# An antibody interface with the Drosophila La domain

The target is the HTH La-type RNA-binding domain of the La protein homolog from Drosophila melanogaster. The site spans helices and adjoining loops, where aromatic and aliphatic side chains lie among polar and charged ones.

Target sequence: AGGFTKQERAIIRQVEYYFGDANLNRDKFLREQIGKNEDGWVPLSVLVTFKRLASLSTDLSEIVAALNKSEEGLVEISEDKLSLRRHPERPIPE

The binder is an antibody Fv with a heavy chain (HC) and a light chain (LC). Numbering runs sequentially along each chain shown and follows no antibody scheme.

Starting design: VH: QVQLVQSGAEVKKPGASVKVSCKAFGYTFTFYFIHWVRQAPGQGLEWVGWIDPGSGETNYAQKFQGRVTMTRDTSISTAYMELSRLRSDDTAVYYCARGIRNAFFLAIWGQGTMVTVSS VL: DIQMTQSPSSVSASVGDRVTIACRASESISYNFNWYQQRPGKAPQLLIYAASVKHSGVPSRFSGSGSGTDFTLTINSLQPEDFATYYCQQIRKLPLTFGGGTKLEIK

The two are predicted to dock like this:
Amino acid sequence: AGGFTKQERAIIRQVEYYFGDANLNRDKFLREQIGKNEDGWVPLSVLVTFKRLASLSTDLSEIVAALNKSEEGLVEISEDKLSLRRHPERPIPE
Amino acid sequence: QVQLVQSGAEVKKPGASVKVSCKAFGYTFTFYFIHWVRQAPGQGLEWVGWIDPGSGETNYAQKFQGRVTMTRDTSISTAYMELSRLRSDDTAVYYCARGIRNAFFLAIWGQGTMVTVSS
Amino acid sequence: DIQMTQSPSSVSASVGDRVTIACRASESISYNFNWYQQRPGKAPQLLIYAASVKHSGVPSRFSGSGSGTDFTLTINSLQPEDFATYYCQQIRKLPLTFGGGTKLEIK
């Protein structure tokens, strides 16, 4: 509701782009990371090496705080808040 | 399977230009960036720049701005690096390397192309 | 530009030894850090990315650690094929920059 900064919206948009259908169709590395880890979890420490996210923030807690405000339901935050995944109910195409 | 194959060694005189090719095999060429990294004899690694083969967009280290041009031909999955106004300290092995689109992880490297600049 | 200072510049060691190589960035680079191995006459090979994640096929004796400015590569129980030059690299900002290298020689 009334709490999104421009920075938070940019972070959300960028992370949701990475886990979106169009990007995952082309992003073999991220698909490998998803398949490599149990239950599809990808470490935030890997994700902050992605150049566009890094240009917005490399602060894991800031990224988690922004993502907690998203209502899209595409990306899930792990219990320890150190990993993200595409929500299991939103399967990767193909 | 996935590999990058570079053109052969070159010997050039100062003031000339050199164009090195890097042909990609085993993957969708436009899904990954191509980086160029050089290594002078007995020296470390120096990043020259990257090209996005999909868009043709490039980024060059400031040291090479104005002397380097990176291009590609997507129809033959080949990237090129041209370095002009060569001088003796451009003598190096020039590598192409595949970087993932979203990050600068250079996991796949060409075999290198030796460029020797001597008078 | 972000400077990467690698130490030591060379080290002599025996098969079976543990070796630690350090790399320091001139400013914080978070986890935006890689290690490469280069055997004589060969292209570099990615060893570790995101500071601590081993690339596919990298033996378990290799490990990376650190974040921010201080990073280490550790090789446990050195093997003959490990005698090579190791380079660190920051990927936080362009231009991408490498450390000066650490040459690991057989004693």

All structures and binding effects here are computed, and however reasonable they seem, none has been measured. Each candidate is made from, and compared with, the best design so far, called the working design.

## Loops facing target Arg26 and Lys51

What does HC Phe31Asn/Phe33Met do in CDR-H1?

Result: The pair is predicted to be neutral and is not kept. HC Phe31 rests against target Arg26, which Asn31 hardly reaches, while HC Met33 takes over the packing of Phe33 against target Lys51. Neither aromatic ring appears essential.

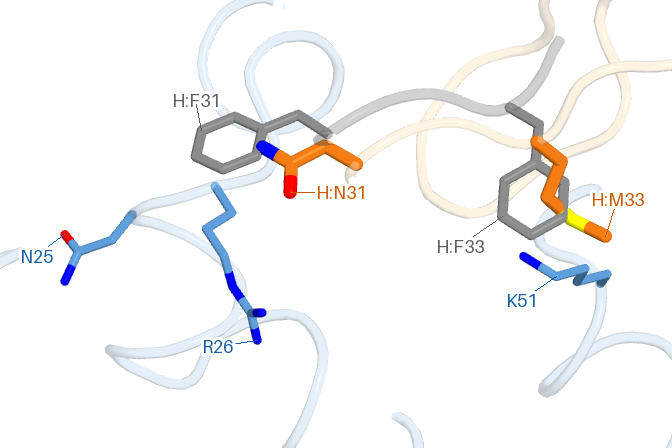
HC Phe31Asn/Phe33Met, with old side chains in gray, new ones in orange, and target Asn25, Arg26 and Lys51 in blue. Throughout, dashed lines are the polar contacts of just the one model drawn; the description keeps to bonds found in a majority of the models.

How does HC Asn102Trp in CDR-H3 fare alongside LC Ser30Gln in CDR-L1?

Result: This candidate is predicted to be deleterious and is set aside. HC Asn102 packs against target Tyr18 and Phe50 and hydrogen-bonds to Asp27 and the Lys51 backbone. Tryptophan retains these contacts and adds target Tyr17, Asn23 and Arg52. However, HC Phe33 and Arg101 lose their hold on target Lys51, and LC Gln30 only grazes target Thr58, where serine packed. The large ring may displace its neighbours, though either substitution could be responsible.

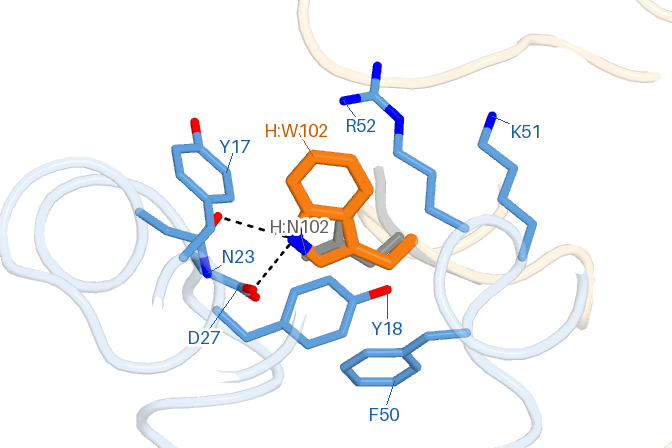
HC Asn102Trp among target Tyr17, Tyr18, Asn23, Asp27, Phe50, Lys51 and Arg52.

What follows from HC Phe31Glu with LC Ala50Ser in CDR-L2?

Result: The predicted effect is neutral, so the starting design stays. HC Glu31 replaces packing against target Arg26 with a salt bridge. LC Ser50 keeps alanine's contact with target Val46 and adds a hydrogen bond to Thr49. These gains may be offset by the cost of stripping water from polar groups, or by the lost backbone hydrogen bond between HC Arg101 and target Lys51.

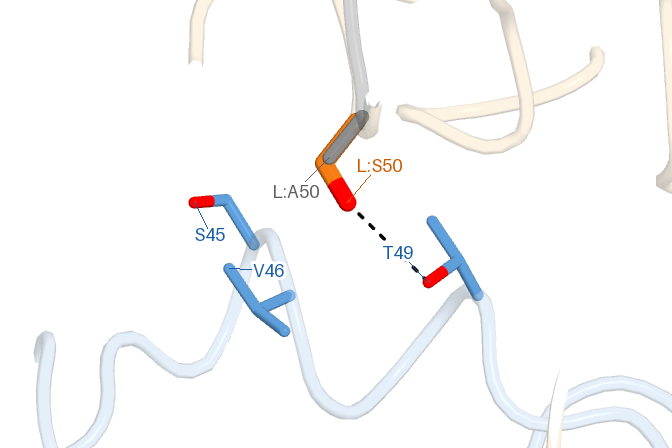
LC Ala50Ser beside target Ser45, Val46 and Thr49.

## The target's Val46 and Phe29 helices

What is the effect of LC Val53His in CDR-L2?

Result: The substitution is predicted to be beneficial and enters the working design. Valine only brushes target Lys36 and Val46, whereas histidine packs against Val46. A longer, polar side chain plausibly suits this mixed surface.

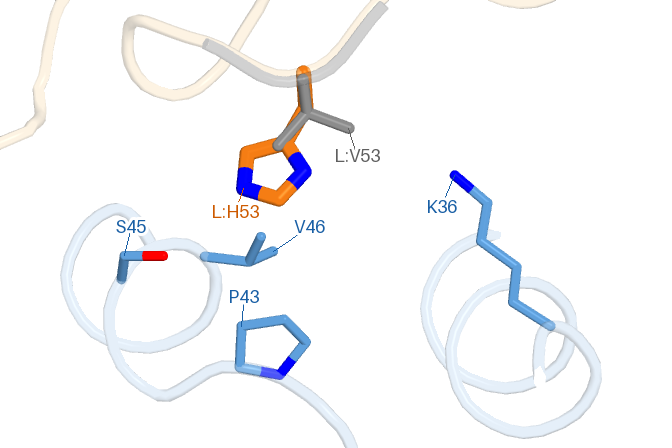
LC Val53His with target Lys36, Pro43, Ser45 and Val46.

What happens with LC Tyr31Phe in CDR-L1?

Result: Removing the hydroxyl is predicted to be neutral, and tyrosine stays. LC Tyr31 lies against target Ser45 and Val48, while phenylalanine keeps only Ser45. LC Asn32 also loses its hydrogen bond to the target Val48 backbone, suggesting that these Val48 contacts contribute little.

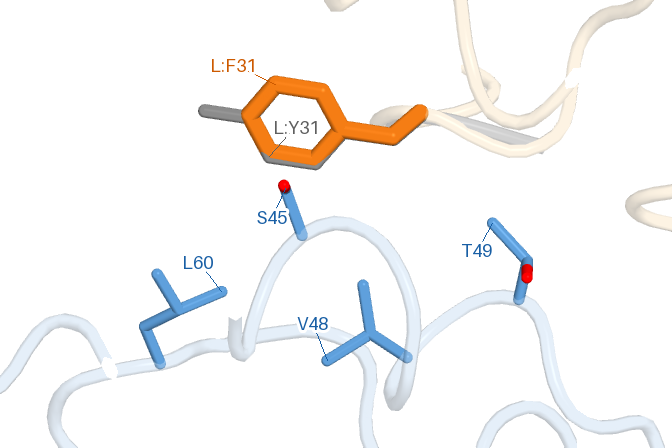
LC Tyr31Phe near target Ser45, Val48, Thr49 and Leu60.

How does the interface respond to HC Tyr32His/Ile100Thr, in CDR-H1 and CDR-H3?

Result: The pair is predicted to be strongly deleterious and is dropped. In the working design, HC Tyr32 skims target Arg26 and Lys28, and HC Ile100 packs against target Phe29. The candidate cannot be placed reliably on the target, so its contacts are unknown. Polar threonine may be a poor partner for that aromatic ring, but its effect cannot be separated from the histidine's.

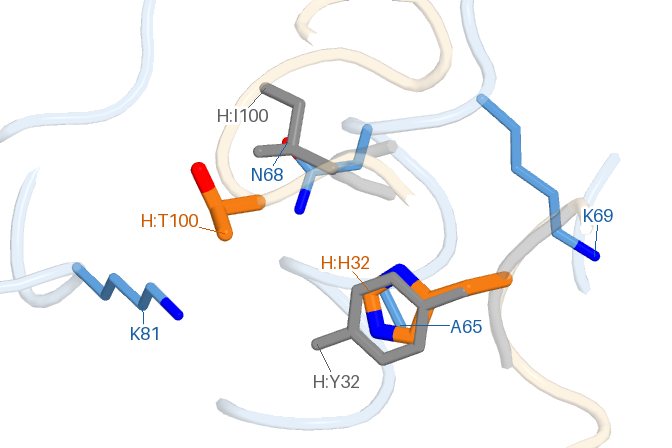
HC Tyr32His/Ile100Thr, with the old binder overlaid on the new pose, near target Ala65, Asn68, Lys69 and Lys81.

What does LC His53Asn do?

Result: It is predicted to be neutral, and histidine is retained. Asparagine makes only glancing contact with target Val46. Elsewhere, HC Arg101 loses packing against target Arg26 and Asp27, and HC Asn102 loses a hydrogen bond to target Asn23. Val46 packing alone therefore does not explain histidine's advantage over valine; polarity may also matter.

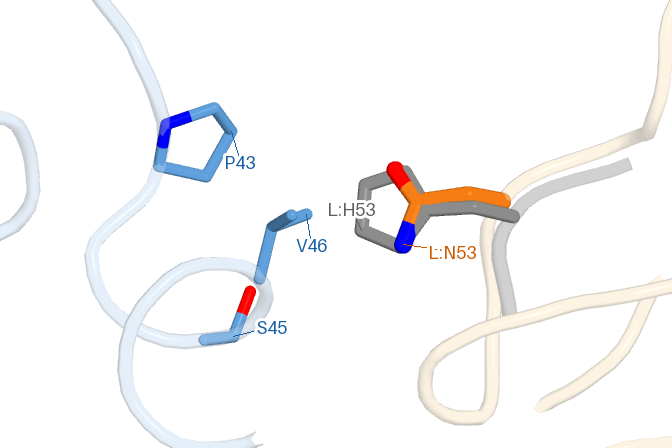
LC His53Asn beside target Pro43, Ser45 and Val46.

## CDR-H3 and the neighbouring LC framework

How does HC Arg101Ile/Asn102Glu fare in CDR-H3?

Result: Predicted to be beneficial, this candidate becomes the working design. HC Ile101 preserves arginine's packing against target Arg26 and Asp27 and its backbone hydrogen bond to Lys51, without placing a positive charge beside Arg26. HC Glu102 gains a salt bridge to target Arg52, but gives up hydrogen bonds to Asn23 and Asp27 and brings a negative charge near Asp27. LC Asn32 loses its bond to the target Val48 backbone. Relief of repulsion at HC 101 is a plausible explanation, although this pair alone cannot establish it.

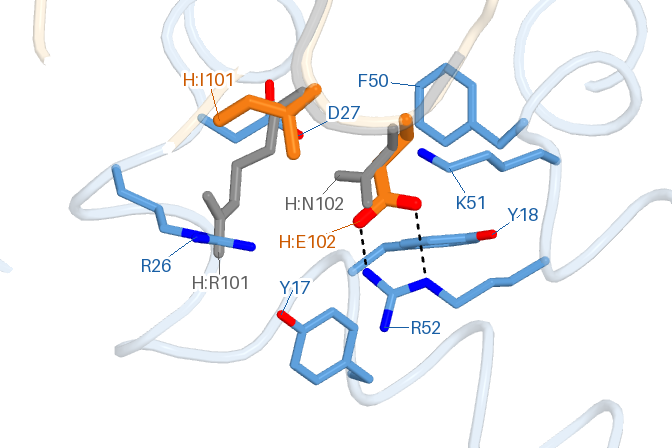
HC Arg101Ile/Asn102Glu among target Tyr18, Arg26, Asp27, Phe50, Lys51 and Arg52.

What comes of combining HC Phe105Leu in CDR-H3 with LC Tyr49Lys in the framework?

Result: A strongly deleterious effect is predicted, and neither substitution is kept. Both original rings contact target Phe29; HC Phe105 also meets target Thr49, and LC Tyr49 hydrogen-bonds to target Gln33 and Lys36. No dependable binding arrangement emerges for the candidate. Losing both rings, or adding positive charge near target Lys36, could be the cause.

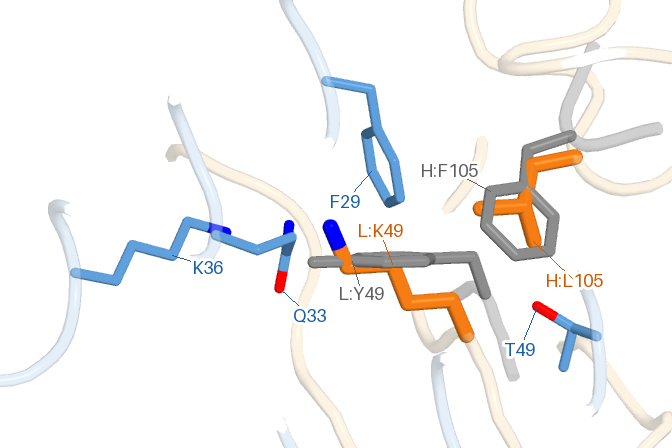
HC Phe105Leu and LC Tyr49Lys with target Phe29, Gln33, Lys36 and Thr49.

What happens when HC Glu102Asn puts asparagine next to HC Ile101?

Result: The change is predicted to be slightly beneficial and is carried forward. The salt bridge to target Arg52 goes, but so does the like-charge pairing with Asp27, and the hydrogen bonds to Asn23 and Asp27 return. LC Tyr49 also gains contact with target Val46. HC Arg101Ile is now all that remains of the earlier pair, which supports crediting it with that predicted gain.

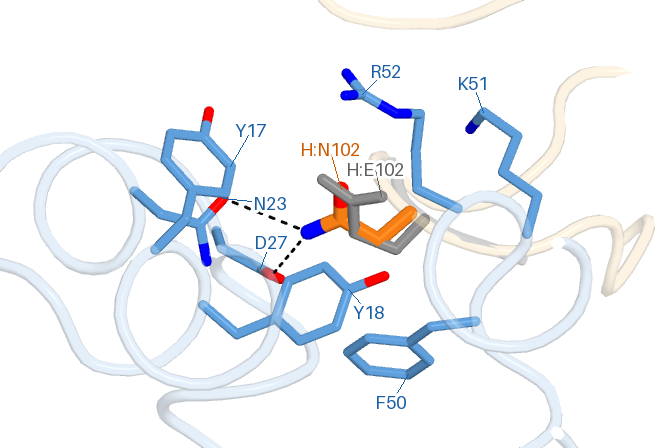
HC Glu102Asn among target Tyr18, Asn23, Asp27, Phe50, Lys51 and Arg52.

## Where HC and LC meet over target Phe29 and Val46

What is the effect of LC Tyr49Leu?

Result: Leucine is predicted to be neutral and is not adopted. It keeps tyrosine's packing against target Phe29, but loses Val46 and the hydrogen bonds to Gln33 and Lys36. HC Ile101 loses contacts with target Arg26 and Lys51, while a new hydrogen bond from LC Ser56 to target Glu32 may partly compensate. Tyrosine's own hydrogen bonds appear dispensable.

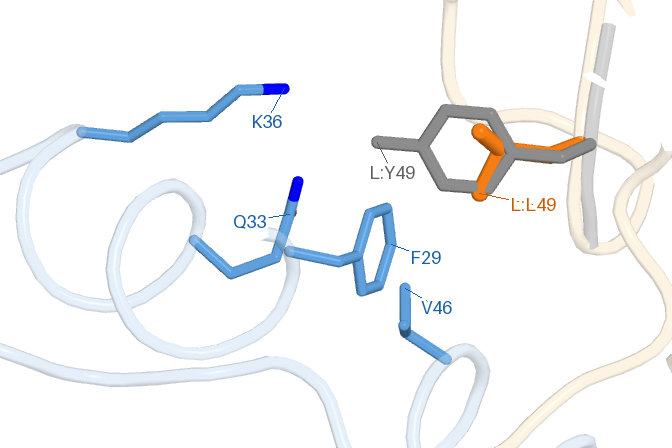
LC Tyr49Leu facing target Phe29, Gln33, Lys36 and Val46.

How does HC Phe33Lys/Phe105Ile compare with the working design?

Result: The prediction is neutral, so nothing is carried forward. HC Lys33 exchanges packing against target Lys51 for a nearby like charge, and HC Ile105 scarcely reaches target Phe29 and Thr49. Meanwhile, LC Asn32 regains its bond to the target Val48 backbone and LC Tyr49 packs against target Gln33. Gains and losses may cancel.

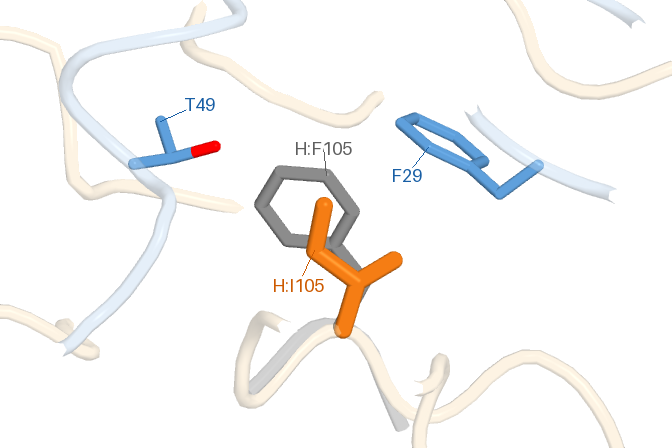
HC Phe105Ile beside target Phe29 and Thr49.

What does LC Ala50Phe do in CDR-L2?

Result: This single substitution is predicted to be strongly deleterious, and alanine stays. Its methyl group sits directly against target Val46, whereas the phenylalanine candidate has no trustworthy placement. Since serine was tolerated in an earlier pair, the position probably has room only for a small side chain.

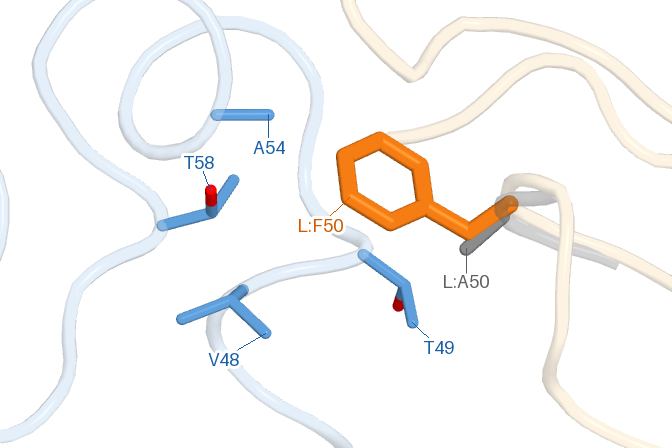
LC Ala50Phe, with the old binder overlaid on the new pose, near target Val48, Thr49, Ala54 and Thr58.

What follows from HC Ile100Val/Phe105Ile?

Result: Together they are predicted to be slightly beneficial, and both join the working design. Each smaller side chain still packs against target Phe29. HC 105 gives up target Thr49, and LC Tyr49 gains packing against target Gln33. Compact hydrophobic groups may let the chains settle more comfortably here, but neither substitution is tested alone.

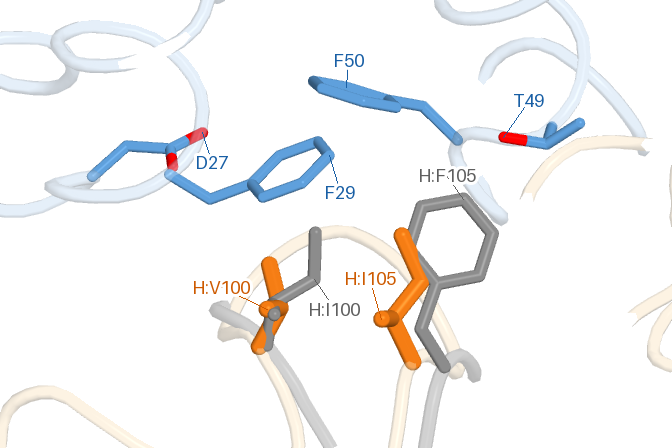
HC Ile100Val/Phe105Ile with target Asp27, Phe29, Thr49 and Phe50.

How does LC Tyr49Trp fare?

Result: Tryptophan is predicted to be deleterious and is not kept. It still contacts target Phe29, Gln33 and Val46 but lacks tyrosine's hydrogen bonds. LC Ala50 loses target Val46, and LC His53 loses packing against target Pro43 and a hydrogen bond to Ser45. Because leucine also lacks tyrosine's bonds yet is tolerated, disturbance of the neighbours by the larger ring is the likelier explanation.

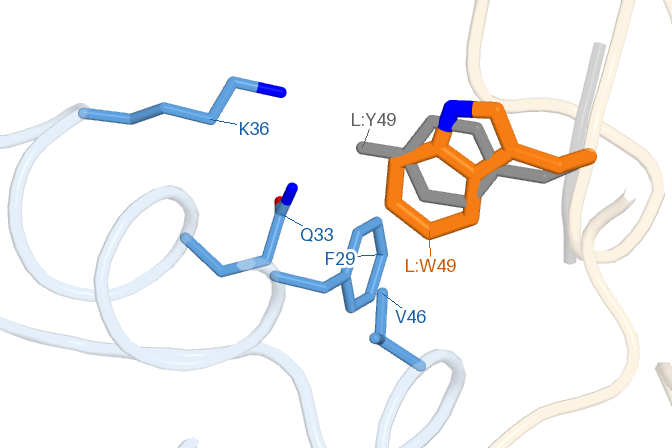
LC Tyr49Trp facing target Phe29, Gln33, Lys36 and Val46.

What happens with LC Tyr49Gln/Ala50Phe?

Result: The combination is predicted to be strongly deleterious, leaving the working design unchanged. The original residues together contact target Phe29, Gln33, Lys36 and Val46, while the candidate's position is too uncertain to assign contacts. LC Ala50Phe alone has a similar outcome, so little can be inferred about glutamine.

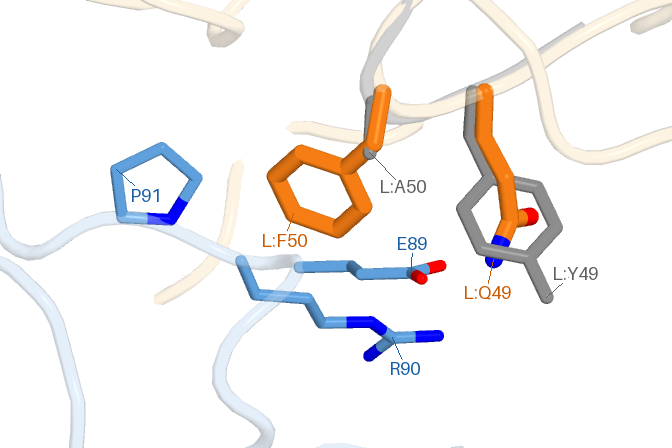
LC Tyr49Gln/Ala50Phe, with the old binder overlaid on the new pose, near target Glu89, Arg90 and Pro91.

## The whole interface

The best design overall carries HC Ile100Val/Arg101Ile/Phe105Ile and LC Val53His. Relative to the start, this set is predicted to be strongly beneficial, and the interface is modelled with confidence.

Final design: VH: QVQLVQSGAEVKKPGASVKVSCKAFGYTFTFYFIHWVRQAPGQGLEWVGWIDPGSGETNYAQKFQGRVTMTRDTSISTAYMELSRLRSDDTAVYYCARGVINAFILAIWGQGTMVTVSS VL: DIQMTQSPSSVSASVGDRVTIACRASESISYNFNWYQQRPGKAPQLLIYAASHKHSGVPSRFSGSGSGTDFTLTINSLQPEDFATYYCQQIRKLPLTFGGGTKLEIK

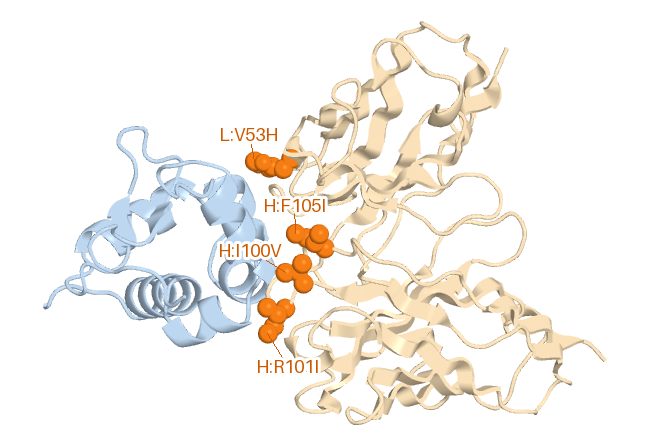
The final complex, with the target in pale blue, the binder in pale orange and side chains that differ from the start as orange spheres.

The predictions favor an interface built around CDR-H3. Compact hydrophobic residues at HC 100 and 105 cover target Phe29, and an uncharged isoleucine at HC 101 suits the surface near target Arg26. Asparagine at HC 102 packs against target Tyr18 and Phe50 while hydrogen-bonding to Asn23, Asp27 and the Lys51 backbone. HC Ala103 and Phe104 contact target Phe50 and Lys51, respectively, though alternatives are untested.

On the LC, the predictions favor tyrosine or leucine at 49 against target Phe29, a small residue at 50 against target Val46, and a polar histidine or asparagine at 53. HC 31, HC 33 and LC 31 appear more permissive.

The clearest thing to avoid is bulk at LC 50, followed by tryptophan at LC 49 and arginine at HC 101. Threonine at HC 100, tryptophan at HC 102 and lysine at LC 49 are also suspect, although each is seen only in a pair. Across this site, the predictions favor matching size and charge to the local surface over simply adding contacts.